The target is an outer membrane beta-barrel protein from Flavobacteriia.

Target sequence: MKNFAYTLILGVLFTLVASEAKAQQLLSLHSGYDFQFDAVYVGVGGEFNEKMLVSADLGVSSEKLFVKANFATRFLNFKEAEVTSFLGLGGGRSFPQLDGFYNDWMAELFLTVRYYPFYVGYSFGFYLPEDPNLEGYGNYHSFRIGVLIGN

Starting minibinder sequence: NKKEEIAKLAKEAAEKAEEVIELMLELLIILIEIIKAYHKAKKNGGDDDDDEEELEELLEEFIEALEEYEEVDDELDDVVEELEEAIEEAQ

Structure prediction before any mutation:
């Protein structure tokens, strides 16, 4: 019941990923930078049927440690120019590494532009503190660059 | 005449792209509301039926918006494909 809503969201996301399972798959690897905390992150993921991109990230700075996952679908796809963009969402958890910082959730809007085998991405998001009496750290911006591996 | 078709398709693609962006922003807002509602329910120990009902309503809202997003995103793919074909034919 308290986990029911979370299970339903994951079930919907898993169903969407599974429906693309018959398609071509490319492994993605990227590194990125979060400007709010000067955090460096790395991530792995997959692109499926040139239509869906999912990833999981682990990031660290002196102040924060975070994990996040992103889900995006094809947005502007210029086949002749071989340029494709993806637009999507991300969510995650952020944990303190120094006194004066706290546990938060992350929610972000996520955009990538791909020119095979390279991609760059941008995220705009929010740190949402677990304690409702805290204002949090505001919004964040991050940038990533990566490669797609496979055929 | 081909230039007029390209301009029309480019305008249509821009309008659809704007719709896709608006729906994705709606999804982000609902996601943030779900996170806040989950935190409220966890703080209350999971014993409040109103908290669970709020989460269920937000999840339904998210799914409905996701379905609409997917439809419009597919329409955008189609318009962009038509635009590319028109540009290629003009070359």
């Amino acid at each position: 019941m308290k986990n029911f809503a979370y299970t339903l969201i994951l079930g919907v996301l898993f169903t969407l990923v599974a429906s693309e399972a018959k398609a071509q798959q490319l492994l993605s690897l990227h590194s990125g930078y979060d400007f709010q905390f000067d955090a460096v992150y790395v991530g792995v993921g997959g692109e499926f049927n040139e239509k869906m991109l999912v990833s999981a990230d682990l990031g660290v700075s002196s102040e924060k440690l975070f994990v996040k996952a992103n889900f995006a679908t094809r947005f502007l796809n210029f086949k002749e120019a071989e340029v494709t963009s993806f637009l999507g969402l991300g969510g995650g958890r952020s944990f303190p590494q120094l006194d004066g910082f706290y546990n938060d959730w992350m929610a972000e809007l996520f955009l990538t532009v791909r020119y095979y085998p390279f991609y760059v991405g941008y995220s705009f998001g929010f740190y949402l503190p677990e304690d409702p009496n805290l204002e949090g750290y505001g919004n964040y911006h991050s940038f990533r660059i990566g490669v797609l591996i496979g055929n | 005449n081909k230039k007029e078709e390209i301009a029309k398709l480019a305008k249509e693609a821009a309008e659809k792209a704007e719709e896709v962006i608006e729906l994705m922003l709606e999804l982000l807002i609902i996601l943030i509301e779900i996170i806040k509602a989950y935190h409220k329910a966890k703080k209350n120990g999971g014993d409040d039926d109103d908290d669970e009902e709020e989460l269920e309503e937000l999840l339904e809202e998210f799914i409905e918006a996701l379905e609409e997003y997917e439809e419009v995103d597919d329409e955008l793919d189609d318009v962009v494909e038509e635009l590319e074909e028109a540009i290629e034919e003009a070359q």

Every structure and outcome here is a computed prediction, and none rests on a binding measurement.

The first step is Y69W, in the binder's second helix, where Tyr69 rests against the target's Thr73 and hydrogen bonds to it. The modelled interaction gets much weaker. Trp69 touches the target's Phe71 and Thr73, and binder Leu27 picks up target Leu89, but the hydrogen bond is gone. The bulkier indole probably cannot put a polar group where the tyrosine hydroxyl sat. The starting sequence remains the working design.

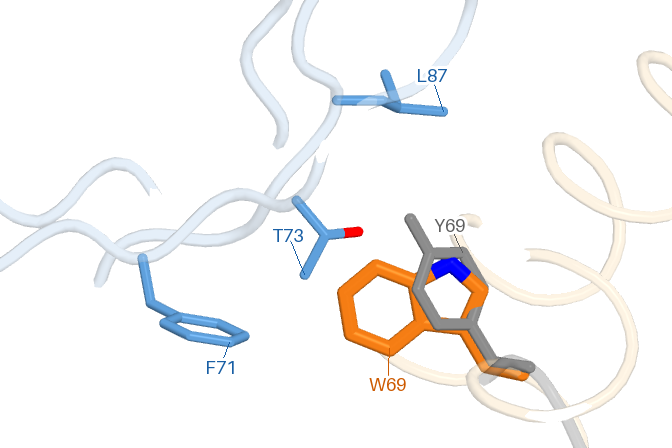
Y69W beside target Phe71, Thr73 and Leu87, with the old side chain in gray, the new one in orange and the target's residues in blue. Each close-up shows one of several predicted models, with close polar atoms joined by dashes; only those that persist from model to model count as bonds in the text.

Next, G46D alters a binder loop glycine that has no stable contact with the target. The modelled interaction stays about the same. Asp46 finds no partner either, which probably explains why the added charge matters so little. The edit is set aside.

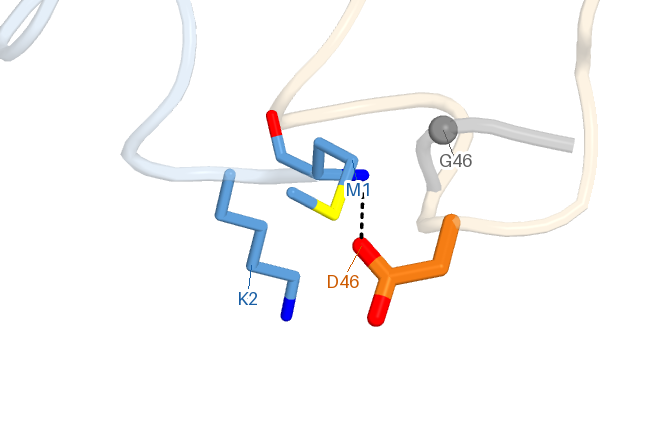
G46D with target Met1 and Lys2.

M24E and E52L come together. In the binder's first helix, Met24 lies across the target's Leu87, Gly88, Leu89 and Leu109; in the second, Glu52 touches target Met1. The modelled interaction becomes far weaker, and neither edit is kept. The binder can no longer be placed reliably, so there are no new contacts to read. A carboxylate among leucines is a likely problem, since burying a charge is costly, but the pair cannot be separated.

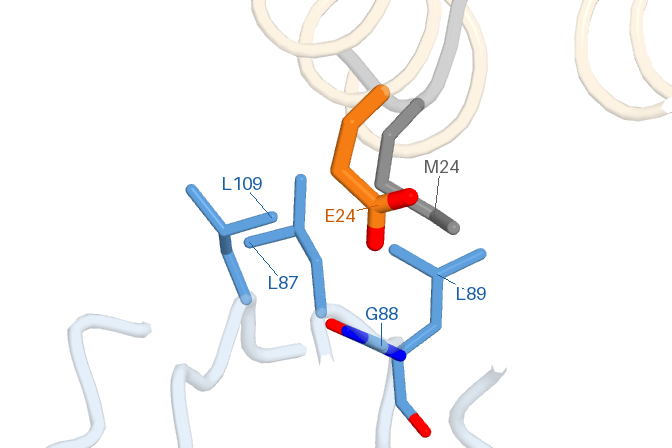
M24E with target Leu87, Gly88, Leu89 and Leu109.

The following step combines F62M and Y69F. Binder Phe62 leans on target Leu89, while Tyr69 has its hydrogen bond to target Thr73. Together the edits weaken the modelled interaction and are dropped. Met62 makes no lasting contact. Phe69 still touches Thr73 but lacks the hydroxyl to bond with it, and binder Asp73 loses its own hydrogen bond to that threonine. Either edit could be responsible.

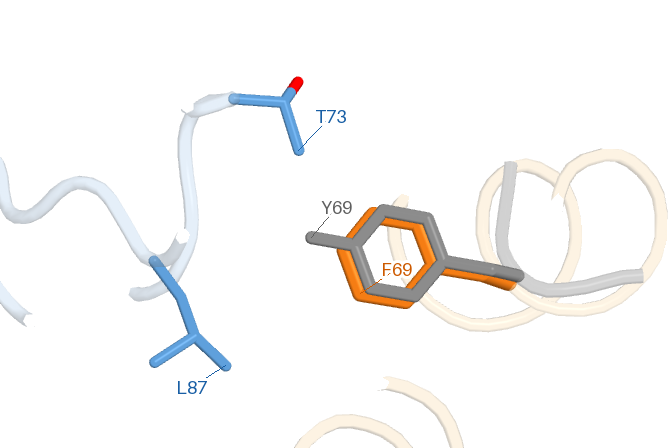
Y69F with target Thr73 and Leu87.

D77E lengthens a second-helix side chain that forms a salt bridge with the target's Arg74. Little changes in the modelled interaction, and the working design keeps Asp77. Glu77 preserves the bridge, although binder Asp73 stops bonding to target Thr73. The negative charge seems to matter more here than its exact reach.

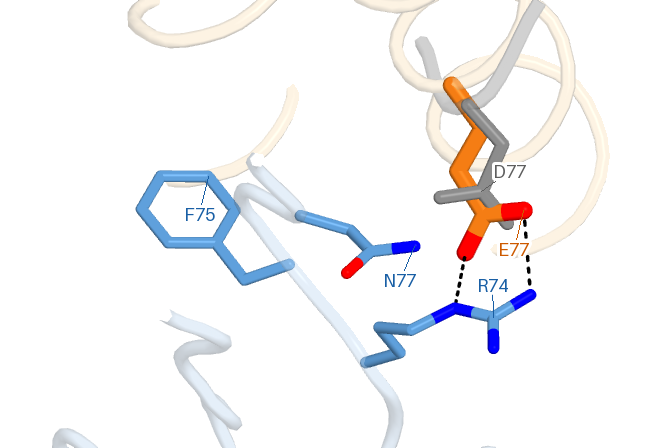
D77E with target Arg74, Phe75 and Asn77.

Farther along that helix comes E84D. Binder Glu84 lies against the target's Phe78, Lys79 and Glu80 and hydrogen bonds to the backbone of the latter two. The modelled interaction holds roughly level, so Glu84 stays. The shorter Asp84 retains only the bond to Lys79, while binder Tyr69 gains one to the backbone of target Leu87. Either that gain compensates or the lost contacts contribute little.

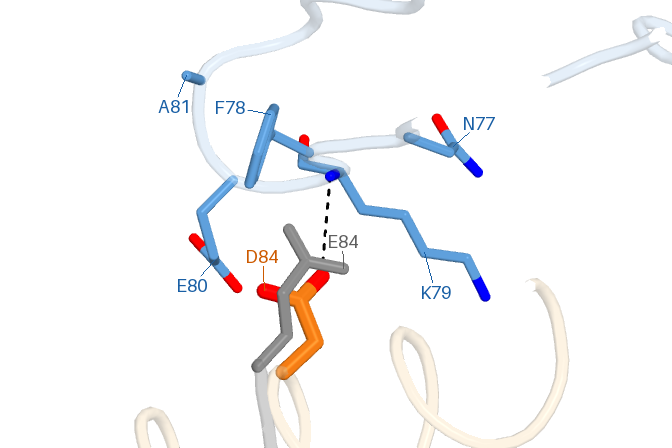
E84D with target Asn77, Phe78, Lys79, Glu80 and Ala81.

L28I changes the middle of the first helix, where Leu28 sits on the target's Leu89, Ala107 and Glu108. The modelled interaction gets weaker, and the edit is discarded. Ile28 trades Leu89 for target Leu109; binder Phe62 also leaves Leu89, while binder Leu27 reaches it. Isoleucine is the same size as leucine but branches closer to the backbone, so shape is the likely issue.

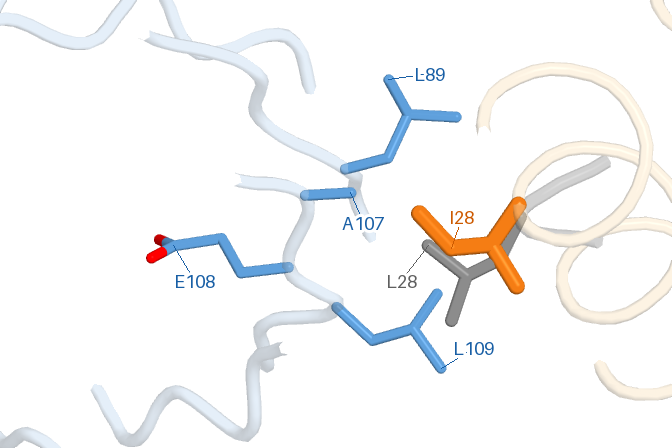
L28I with target Leu89, Ala107, Glu108 and Leu109.

With A17V, the edit falls on a small first-helix residue that meets the target's Phe75. The result is a weaker modelled interaction, so Ala17 remains. Val17 touches the same ring, and the contacts alone do not explain the decline. Valine may crowd a close fit, and it generally suits helices less well than alanine.

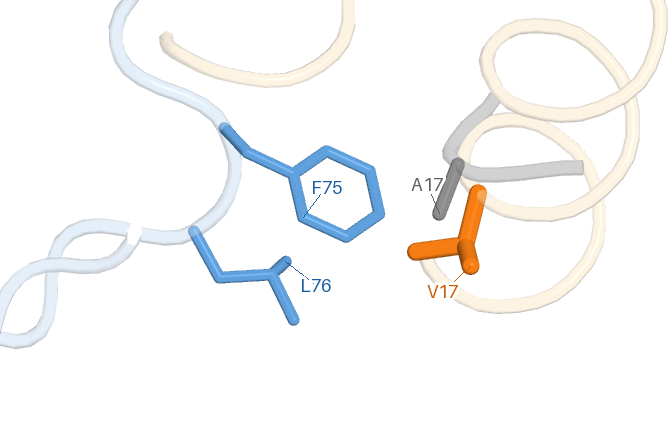
A17V with target Phe75 and Leu76.

I32F is then paired with E88D. Binder Ile32 nestles against the target's Phe126 and Leu128, and binder Glu88 sits near the similarly charged target Glu80. The modelled interaction weakens sharply, and both edits are left behind. Phe32 keeps Leu128 but loses Phe126, binder Leu28 comes away from target Glu108, and Asp88 still faces a negative charge. A poorly fitting ring at position 32 is plausible, though this step does not isolate it.

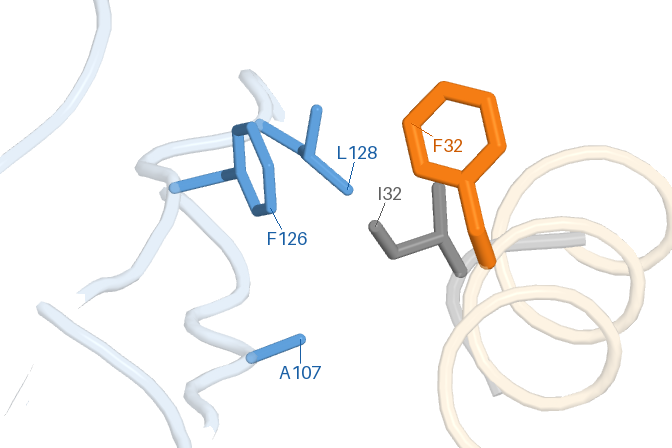
I32F with target Ala107, Phe126 and Leu128.

L25K puts a charge on the first helix, where Leu25 only grazes the target's Leu109. The modelled interaction is essentially unchanged. Lys25 grazes the same residue, probably leaving its charged tip outside the interface. The working design keeps Leu25.

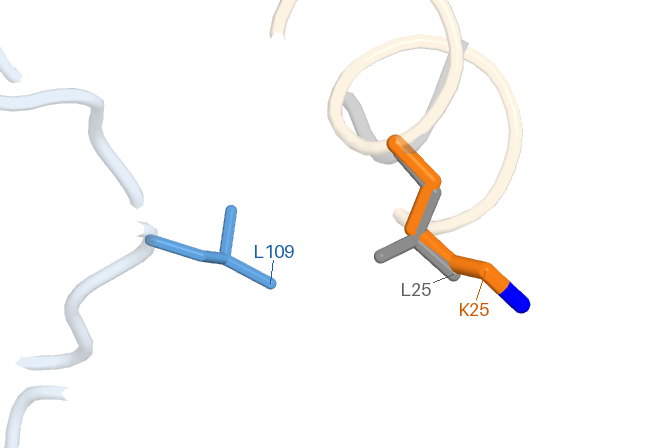
L25K with target Leu109.

The next step makes L59M and Y69Q in the second helix. Leu59 touches the target's Ile9, and Tyr69 bonds to and rests on target Thr73. This pair makes the modelled interaction weaker and is not retained. Neither new residue holds a contact with the target. Like tryptophan and phenylalanine, glutamine fails to reproduce the hydrogen bond, which suggests that tyrosine's reach and hydroxyl both matter, although losing Ile9 may contribute.

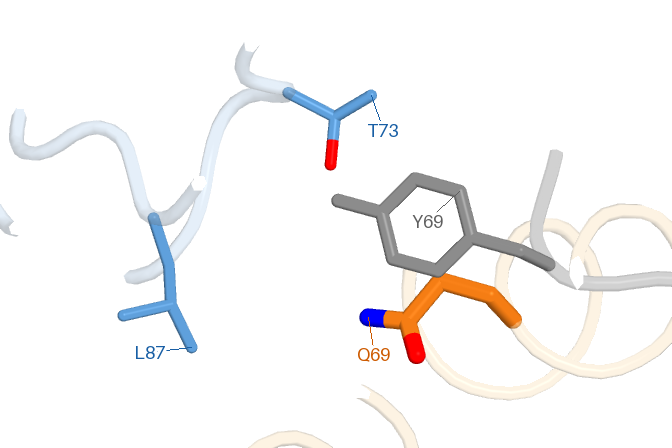
Y69Q with target Thr73 and Leu87.

L28R arrives with D73S. Binder Leu28 covers the target's Leu89, Ala107 and Glu108, and binder Asp73 hydrogen bonds to target Thr73. A much weaker modelled interaction follows, and the working design stands. Arg28 touches target Leu89 and Phe126 but forms no salt bridge with Glu108. Ser73 merely brushes target Thr73 and Arg74, and binder Ile35 loses target Leu128. An unpaired charge on a greasy surface is a likely cost, with the serine's share unknown.

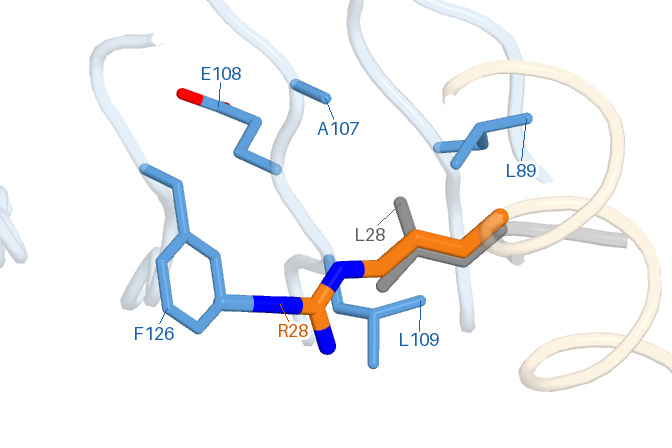
L28R with target Leu89, Ala107, Glu108, Leu109 and Phe126.

L28F and E88K follow. Binder Leu28 again starts on the target's Leu89, Ala107 and Glu108, with binder Glu88 close to target Glu80. The modelled interaction gets stronger, and the sequence with both edits becomes the working design. Phe28 keeps the leucine's partners and adds target Leu109 and Phe126. Lys88 replaces a likely repulsion with a salt bridge to Glu80, while binder His39 loses a hydrogen bond to the backbone of target Glu130. Broader hydrophobic coverage and better charge matching could each help, and neither can take sole credit.

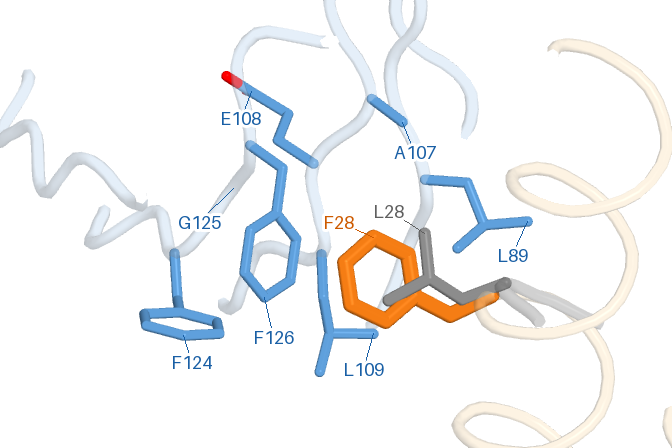
L28F with target Leu89, Ala107, Glu108, Leu109, Phe124, Gly125 and Phe126.

M24I changes the binder methionine that spans the target's Leu87, Gly88, Leu89 and Leu109. The modelled interaction is about as strong as before, and Met24 stays. Ile24 covers the same residues, though binder Glu84 no longer rests against target Glu80. Set beside the earlier glutamate, this suggests that the site needs hydrophobic bulk and is flexible about its shape.

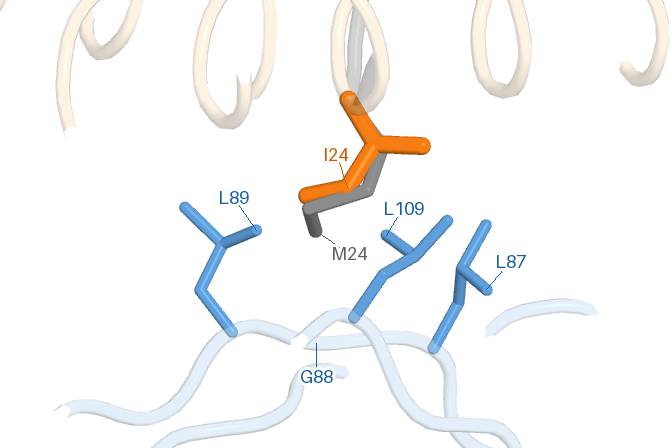
M24I with target Leu87, Gly88, Leu89 and Leu109.

L55A and E81M both lie in the second helix, where Leu55 skims the target's Tyr6 and Glu81 skims target Lys79. There is no appreciable shift in the modelled interaction, and neither edit is adopted. Both new residues lack stable target contacts, so the original glancing ones were probably worth little.

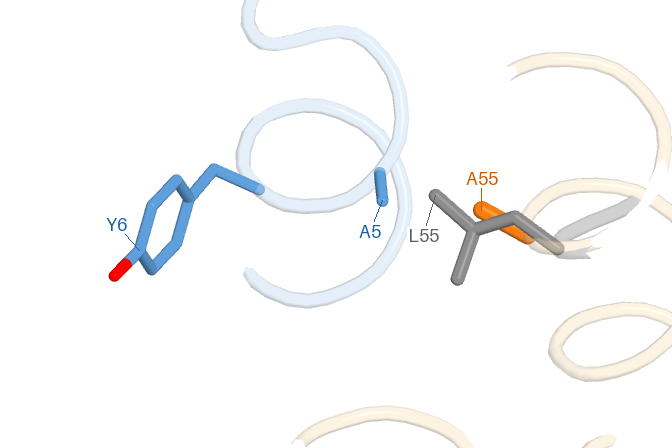
L55A with target Ala5 and Tyr6.

E56D shortens a second-helix glutamate with no persistent target partner. The modelled interaction remains much as it was. Asp56 is likewise unengaged and carries the same charge, so little effect would be expected. Glu56 is retained.

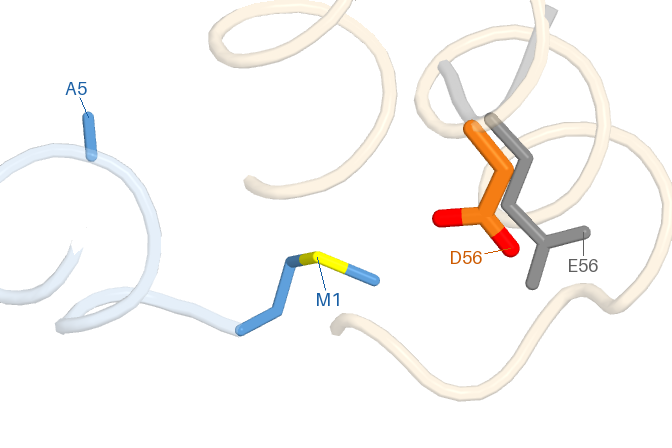
E56D with target Met1 and Ala5.

H39N lies toward the end of the first helix. In the working design, His39 touches the target's Trp105 and Glu130, and hydrogen bonds to Trp105 and the backbone of target Pro129. The modelled interaction grows stronger, and the edit joins the working design. Asn39 keeps both hydrogen bonds and the Glu130 contact without pressing against Trp105, while binder Phe28 now also reaches target Phe124. The smaller amide may let the helix settle more closely while supplying the same polar links.

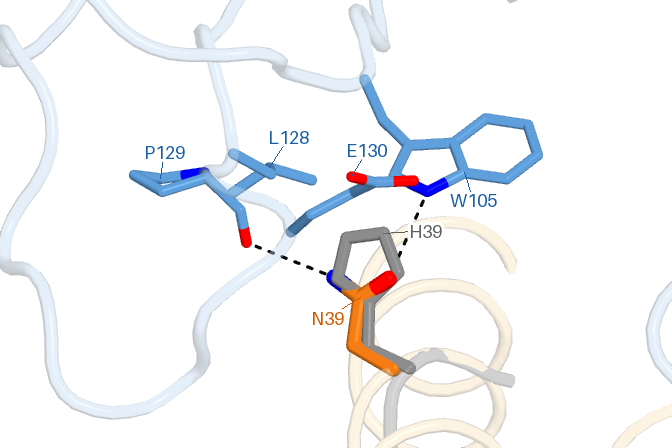
H39N with target Trp105, Leu128, Pro129 and Glu130.

A helical turn farther on, K43A replaces a binder lysine that forms a salt bridge with the target's Asp131 and touches target Pro132. The modelled interaction hardly moves, and Lys43 stays. Ala43 keeps the proline contact without the bridge, which is probably exposed enough to water to add little.

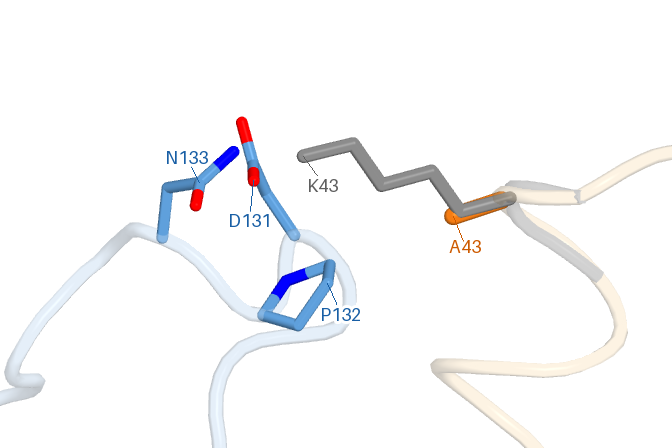
K43A with target Asp131, Pro132 and Asn133.

The best design overall carries L28F, H39N and E88K, and its modelled interaction is stronger than that of the starting design, with a confidently predicted interface.

Final sequence: NKKEEIAKLAKEAAEKAEEVIELMLELFIILIEIIKAYNKAKKNGGDDDDDEEELEELLEEFIEALEEYEEVDDELDDVVEELEEAIKEAQ

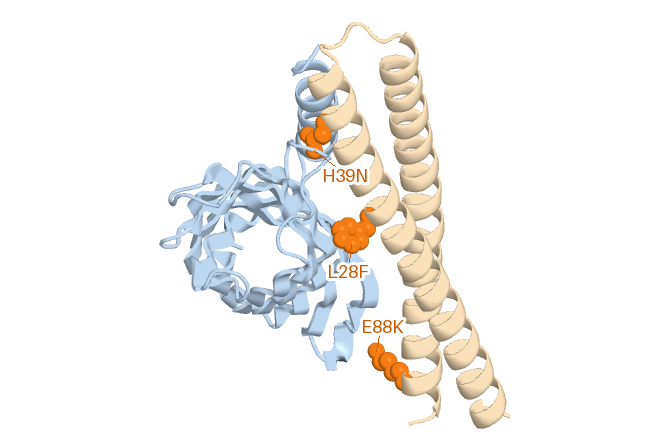
The whole final complex, with the target in pale blue, the binder in pale orange and the side chains that differ from the start as orange spheres.

For this target, the predictions favor a hydrophobic stripe along the binder's first helix. Ala17, Val20 and Ile21 meet target Phe75, with alanine preferred to valine at 17. Position 24 takes methionine or isoleucine against the target's leucines. The best design has phenylalanine at 28, spreading from target Leu89 to Phe124 and Phe126, and isoleucine at 32 against target Phe126 and Leu128. At 39, a compact asparagine bonding to target Trp105 and Pro129 is preferred to histidine.

On the second helix, the predictions favor keeping Tyr69 for its hydrogen bond to target Thr73, and accept either acidic residue at 77, opposite target Arg74, and at 84, beside the backbone of target Lys79. Lys88 is a reasonable choice near target Glu80, though it was never tried alone and its salt bridge is not among the final model's contacts. The tested edits at binder positions 25, 43, 46, 55, 56 and 81 make little predicted difference. The predictions argue against valine at 17, isoleucine at 28 and the tested replacements of Tyr69. They also caution against charges at 24 or 28 and phenylalanine at 32, although that evidence comes only from paired edits.